The target is an RmlD_sub_bind domain-containing protein from Strongyloidea.

Target sequence: MTYFNEKGWENINARITLPLTFDLDQPRNLLSKIITYKEIFDLPVSISILPDCFRALLSLMEKRFGGTLNLVNPEPISLYEIVRVYKEIVDPSIDPKPIGTSSERGQTLLATKGNCALDTTLLESLEDIPKSMTSLRANFEKMRQM

Starting antibody Fv, numbered sequentially along each chain: VH: EVKLHQSGAELVNPGASVKISCKAPGYTIRVPYMEWVKQRPGHGLEWIGEINTKKGTGNYNEKFKDKATFTADTSSNTAYMQLSSLTSDDSAVYYCAKGFALYWGQGTTVTVSS VL: DIELTQSPSSMYASLGERVTITCKASQDISLDLNWFQQKPGKSPKTLIYHALGLEDGVPSRFSGSGSGQDYSLIISSLEFEDMGIYYCLQNYDLTYTFGGGTKLELK

Predicted complex (target, then binder):
Amino acid sequence: MTYFNEKGWENINARITLPLTFDLDQPRNLLSKIITYKEIFDLPVSISILPDCFRALLSLMEKRFGGTLNLVNPEPISLYEIVRVYKEIVDPSIDPKPIGTSSERGQTLLATKGNCALDTTLLESLEDIPKSMTSLRANFEKMRQM
Amino acid sequence: EVKLHQSGAELVNPGASVKISCKAPGYTIRVPYMEWVKQRPGHGLEWIGEINTKKGTGNYNEKFKDKATFTADTSSNTAYMQLSSLTSDDSAVYYCAKGFALYWGQGTTVTVSS
Amino acid sequence: DIELTQSPSSMYASLGERVTITCKASQDISLDLNWFQQKPGKSPKTLIYHALGLEDGVPSRFSGSGSGQDYSLIISSLEFEDMGIYYCLQNYDLTYTFGGGTKLELK
Repeated sequence: MTYFNEKGWENINARITLPLTFDLDQPRNLLSKIITYKEIFDLPVSISILPDCFRALLSLMEKRFGGTLNLVNPEPISLYEIVRVYKEIVDPSIDPKPIGTSSERGQTLLATKGNCALDTTLLESLEDIPKSMTSLRANFEKMRQM
Repeated sequence: EVKLHQSGAELVNPGASVKISCKAPGYTIRVPYMEWVKQRPGHGLEWIGEINTKKGTGNYNEKFKDKATFTADTSSNTAYMQLSSLTSDDSAVYYCAKGFALYWGQGTTVTVSS
Repeated sequence: DIELTQSPSSMYASLGERVTITCKASQDISLDLNWFQQKPGKSPKTLIYHALGLEDGVPSRFSGSGSGQDYSLIISSLEFEDMGIYYCLQNYDLTYTFGGGTKLELK
């Protein structure tokens, strides 16, 4: 299907979820909070790793893309998995525990929220955005070396 | 387990200032914030603000920006809150907290004499 | 500022009873809600963090639930030492806010 609409080439509606940065000096940054928690929910969800998402957005603007897309890193990841990889690479002294989806607490959250995974097919067709785990490991390695 | 130790109770005159300390035991520097909370009977709990103890920069609840001043001494793992121009409305129990209000100090009672 | 509305403001319950306390936020706070208990003359003691996490040393009869704007603290079987005041707190916004508290008393 072909779309010819020059009016839409200058407008981008980007859907972002669970924005993540790697600056622990930002007190309301998601990462800053979850690395302090001993129990963390283990449900894969879409996330927006902001350095990757902003780079992709700038590239889309240069290409004059117009339209709506999900601006999230491909492949959902849980908050528990994020903290587990943070422990592995950055701070082995923490001891995070998962709240699994099979647990009573996890089932209560699933009953109210459901799975929050967004389709990334369009974004991946247009941009070279890294998968969530790939980007996390690279950024955590930078944090370790600082 | 993080145990926060606050300075002792204060009895002060109106118009004076008071400085409350909060000492954290050795903790990781990865998340350097210390938070401050006011509690009065009948007025509930109010977040005063927080300080980045490594940078010395604070975020203040607008209600308290002209009342409270945060400082920190990283060498002693101690944060401070100074309350100025004290009135009877400042009589309260003041808590420090850490870990995004996960761990709490024992509280410091400030009484402003009438 | 995000308003937190706790219900009820006070209640009486019997030993062994299941107790539920609710906290409603004025907007979605994405699980950034803690529950703490305060006994007379004592400092706050965190029970639940991030809506669902159980703090070390807190009995397993305590649990949290909810998402979005609606959260609950549950005590599955009330014990004598559970008397006190329970508060919710949101740390989602730059400015933290607290619920008004729920005083829990034995019948």

Binding is judged from predicted complexes, so structures and outcomes alike are computed, not measured.

Does the starting antibody, our first template, tolerate VL D32Q, D56Y and Y92E without losing affinity? No, predicted affinity falls sharply. In the template, VL D32 and D56 form salt bridges with target K33 and K38, while VL Y92 only grazes the target. The new design cannot be placed reliably, so its contacts are unknown, but removing the acidic partners of two lysines is a plausible cause.

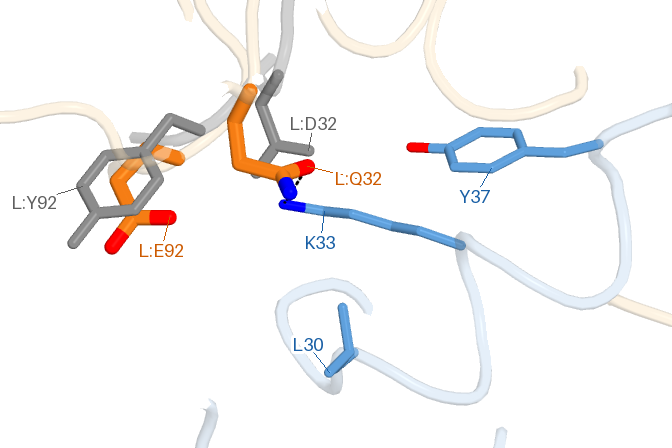
VL D32Q and Y92E near target L30, K33 and Y37, with old side chains gray, new ones orange and target residues blue. The close-ups each come from a single predicted structure, whose polar contacts are dashed; some don't hold up in repeat predictions, and the text doesn't count them.

How should VH K54R and G99S, with VL Y49R, compare with the template? Binding is likely improved, and this becomes the template. The framework tyrosine VL Y49 hydrogen-bonds to the backbone of target K38 and E39. Arginine keeps its packing against target Y37 but shifts to T36, resting on it and bonding to both backbone and side chain. VH R54 turns a glancing contact with target D25 into a salt bridge, VH S99 just reaches target T36, and VL Y96 gains a hydrogen bond to target R28. This design alone cannot divide the credit.

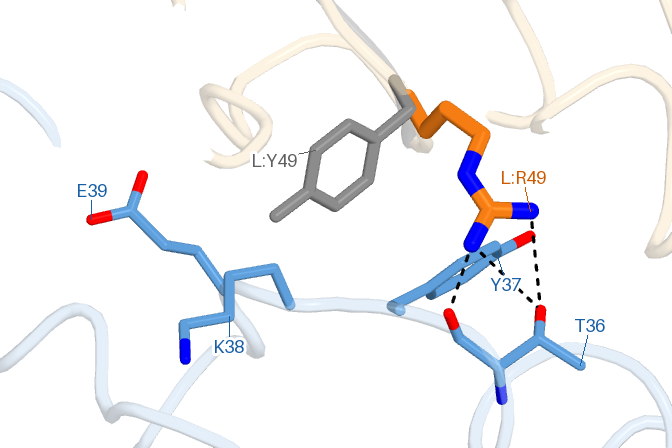
VL Y49R beside target T36, Y37, K38 and E39.

Do VL L31G, D56H and L94R make a stronger binder, a weaker one, or no change? A much weaker one, by prediction. Glycine at VL 31 gives up a hydrophobic contact with target L109, and histidine at VL 56 still lies against target K38 but loses the salt bridge. Either loss could matter. VL 94 bonds to target R28 through its own backbone, and that bond survives.

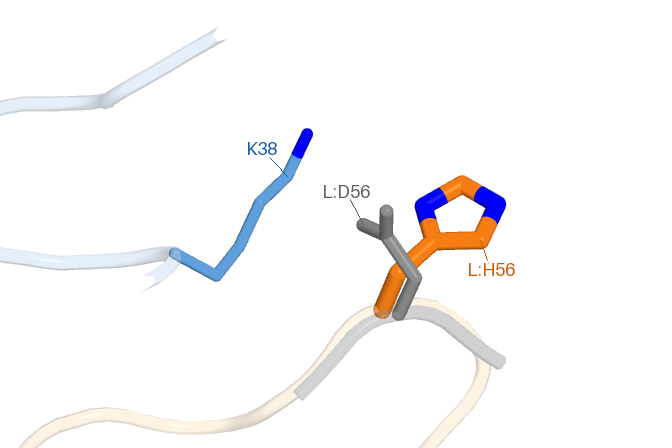
VL D56H beside target K38.

What's the verdict on VL L54R? Favourable: predicted binding improves, and the swap joins the template. The contacts don't explain why. Leucine and arginine make the same backbone hydrogen bond to target E39, the new positive charge sits close to target R105, and VH R30 stops packing against target D91.

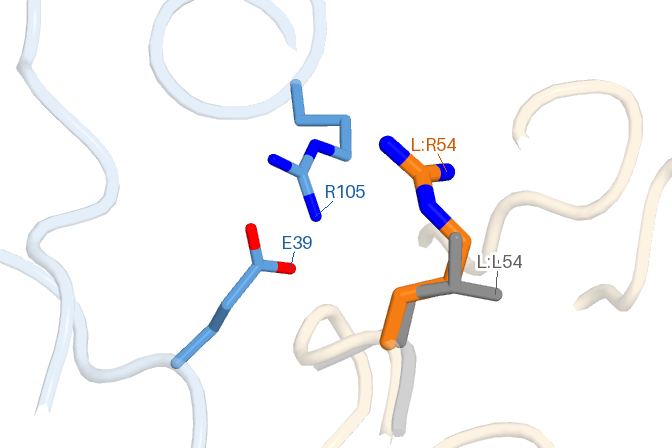
VL L54R with target E39 and R105.

Is the antibody a worse binder after VL R49L and N91S? Yes, it is predicted to bind far worse. Leucine at VL 49 still touches target Y37, but has no polar group to maintain the hydrogen bonds to T36. VL 91 keeps its backbone bond to target K33. Farther off, VL L31 and S67 lose their contacts with target L109 and T112, suggesting that the light chain sits differently.

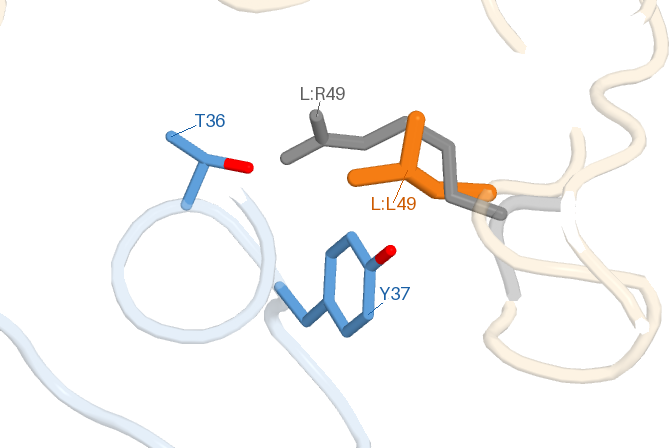
VL R49L beside target T36 and Y37.

Will the target be bound less tightly after VL R49Y alone? Yes, less tightly in the model, so arginine stays. The restored tyrosine recovers its bonds to the backbone of target K38 and E39 but lets go of T36, and VL Y96 loses its hydrogen bond to target R28. This reversal isolates the value of VL R49, probably because its long, hydrogen-donating side chain suits the oxygens of target T36.

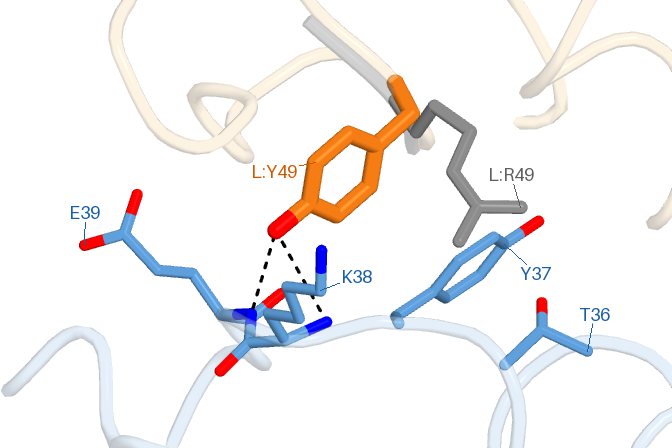
VL R49Y with target T36, Y37, K38 and E39.

Are VH F100S and VL Y96F tolerated without loss of affinity? No, computed affinity drops. The VH F100 ring nestles against target P27, S32, K33 and T36, whereas the small serine makes no lasting contact. Phenylalanine at VL 96 stays against target R28 but lacks the hydroxyl that bonded to it. Both losses may contribute.

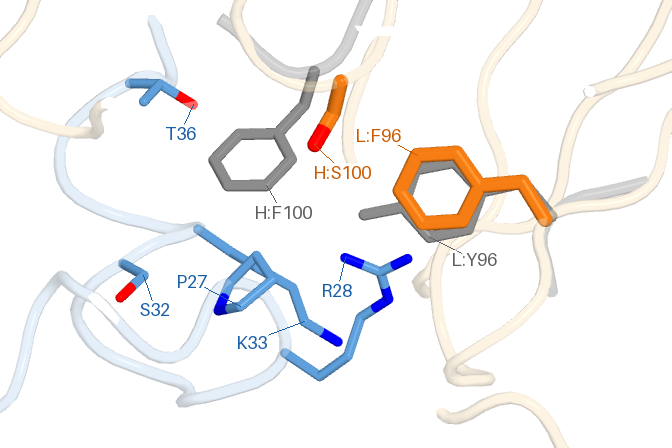
VH F100S and VL Y96F among target P27, R28, S32, K33 and T36.

What should we expect from VH R54S? Binding is likely comparable, and the template stays. Serine gives up the salt bridge to target D25, while VH R30 regains its packing against target D91. The bridge may be dispensable because VH N52 and K55 also engage that same D25.

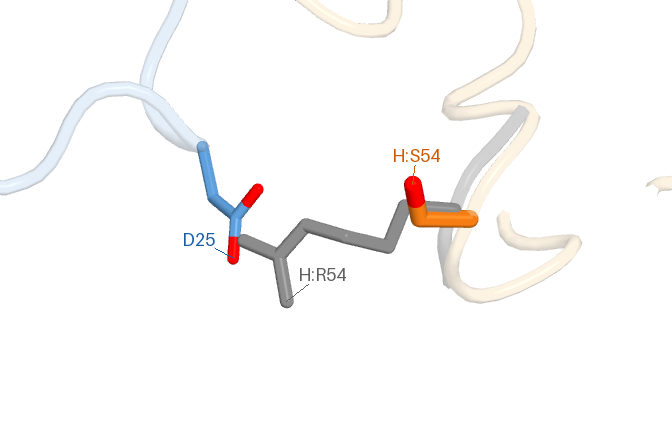
VH R54S beside target D25.

Where do VH N52G, VL R49K and VL Y96F land together: stronger, weaker or unchanged? Far weaker, in the prediction. Glycine removes the VH N52 hydrogen bond to target D25, and VL F96 again cannot bond to target R28. Lysine at VL 49 keeps the charge and the bond to the target T36 backbone, but not the one to its side chain. VH Y33 and VL S67 also lose hydrogen bonds, so the damage may be cumulative.

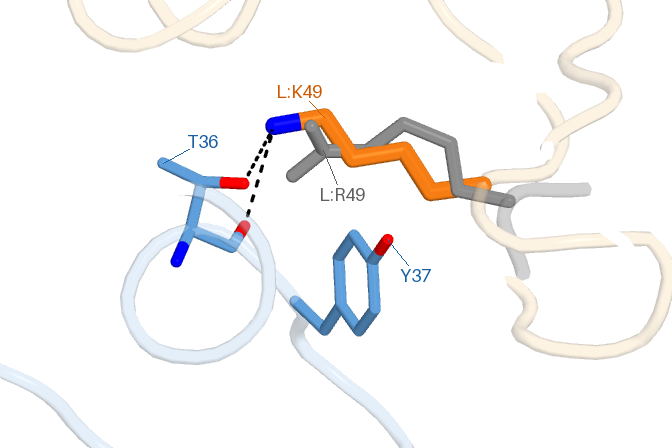
VL R49K beside target T36 and Y37.

What's the verdict on VH Y33L with R54Q? Neutral: predicted binding is about the same, and neither swap is kept. Leucine retains the tyrosine's contact with target P27 but leaves D25, and glutamine drops the salt bridge to D25. Target R28 also loses its bonds to VH E50 and VL D93. New packing, of VH P32 against target D25 and VL L94 against target R28, may compensate.

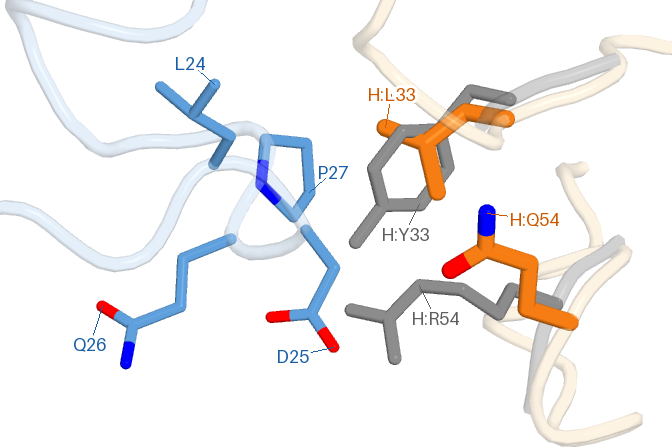
VH Y33L and R54Q near target L24, D25, Q26 and P27.

Do VH R30L, VH F100K and VL D93E leave a worse binder than the template? Yes, far worse by prediction, with no dependable arrangement of the complex to inspect. In the template, VH R30 only brushes the target and VL D93 bonds to target R28 through its own backbone. Replacing the well-packed VH F100 ring with a flexible, charged lysine is the natural suspect, though that swap isn't isolated.

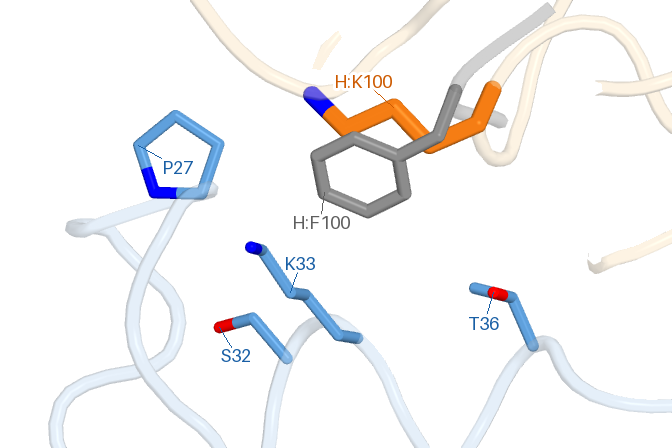
VH F100K among target P27, S32, K33 and T36.

Will the target be held less tightly after VL E55L? Yes, much less tightly, the model says. VL E55 hydrogen-bonds to the backbone of target K38, a residue that leucine merely skims. VL R49 also loses its packing against target T36 and its bond to that backbone. The glutamate may therefore do two jobs, binding the target and positioning the arginine.

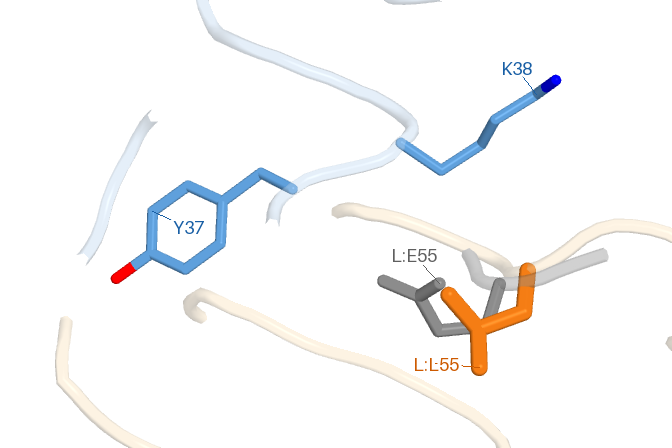
VL E55L beside target Y37 and K38.

Can the template take VH R30P, VH S99N and VL R54E without losing affinity? No, predicted affinity declines. Both VH positions touch the target only lightly before and after, and VL 54 keeps its backbone bond to target E39. Glutamate even removes the like-charge pairing with target R105, so the contacts offer no clear explanation.

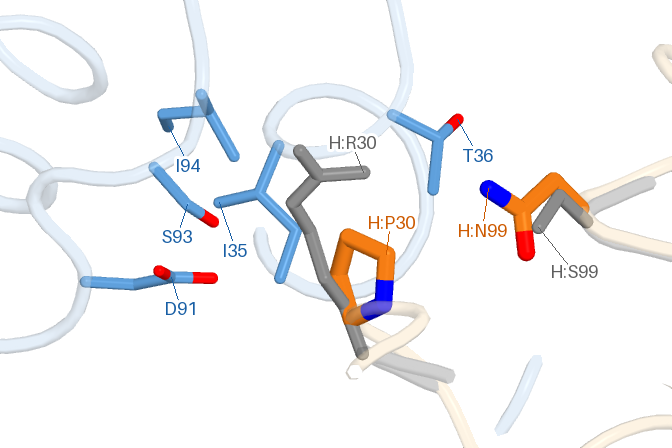
VH R30P and S99N near target I35, T36, D91, S93 and I94.

How should VL R54Y, D56M and D93Y fare against the template? Binding is likely impaired, and badly. Tyrosine at VL 54 adds packing against target R105, but methionine at VL 56 forfeits the salt bridge and most contact with target K38. VL 93 also loses its backbone bond to target R28, a reminder that changing a side chain can disturb a backbone contact.

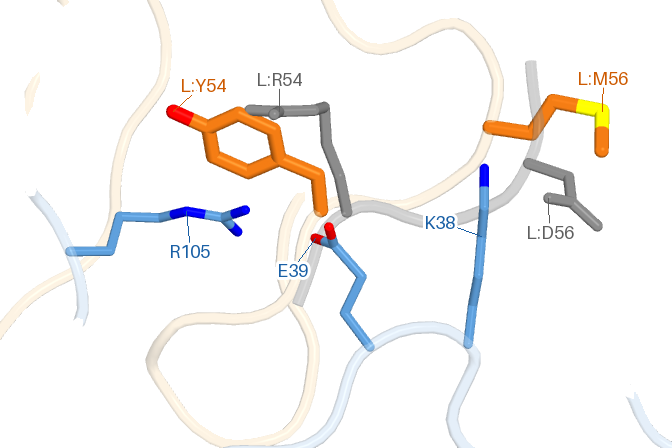
VL R54Y and D56M with target K38, E39 and R105.

Do VH Y33F and F100Y give a stronger binder, a weaker one, or no change? A stronger one, by prediction, and both swaps are kept. VH F33 gives up a hydrogen bond to the target D25 backbone but now lies along Q26 as well as D25 and P27, while VH N52 picks up a bond to that backbone. VH Y100 preserves the ring's packing and adds a hydrogen bond to the backbone of target P27. A hydroxyl may be more useful there, though the swaps aren't tested separately.

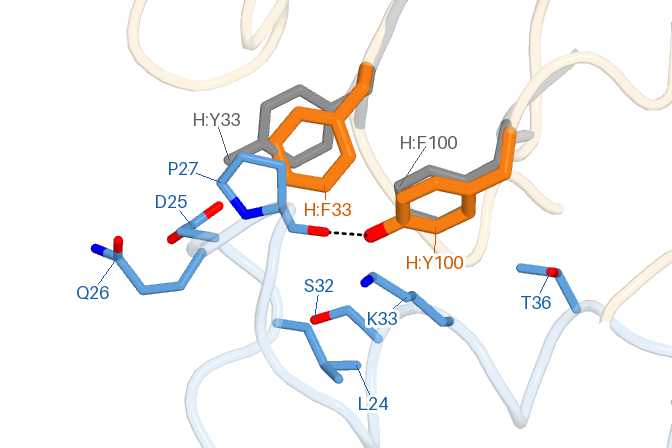
VH F100Y and Y33F with target L24, D25, Q26, P27, S32, K33 and T36.

That design is the best overall, predicted to bind far better than the start. It carries VH Y33F, K54R, G99S and F100Y, plus VL Y49R and L54R.

Final sequence: VH: EVKLHQSGAELVNPGASVKISCKAPGYTIRVPFMEWVKQRPGHGLEWIGEINTRKGTGNYNEKFKDKATFTADTSSNTAYMQLSSLTSDDSAVYYCAKSYALYWGQGTTVTVSS VL: DIELTQSPSSMYASLGERVTITCKASQDISLDLNWFQQKPGKSPKTLIRHALGREDGVPSRFSGSGSGQDYSLIISSLEFEDMGIYYCLQNYDLTYTFGGGTKLELK

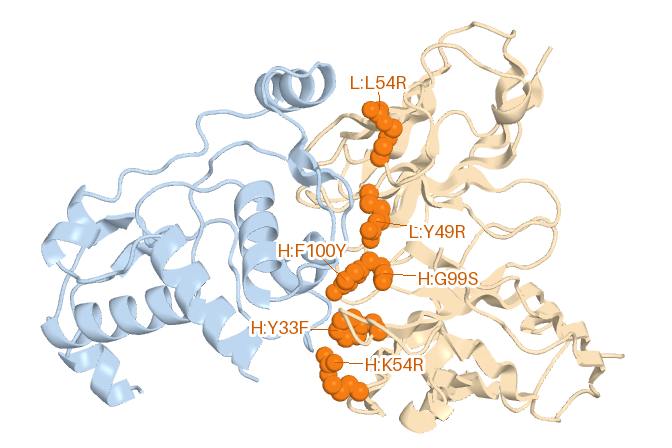
The final complex, with the target pale blue, the binder pale orange and side chains that differ from the start as orange spheres.

So what does this target want? Along target T36 to K38, the predictions favor arginine at VL 49 and glutamate at VL 55, hydrogen-bonding side chains each supported by a single swap. They also favor arginine over leucine at VL 54, for unclear reasons.

Evidence from combined swaps is softer. It points to an aromatic ring at VH 100 against target P27, S32, K33 and T36, best as tyrosine alongside VH F33. It also supports aspartates at VL 32 and 56 facing target K33 and K38, and tyrosine at VL 96 bonding to target R28. VH 33 and 54, near target D25, are more forgiving. The predictions argue against stripping the acids from those target lysines, putting leucine at VL 49 or 55, or trading the VH 100 ring for something small or charged.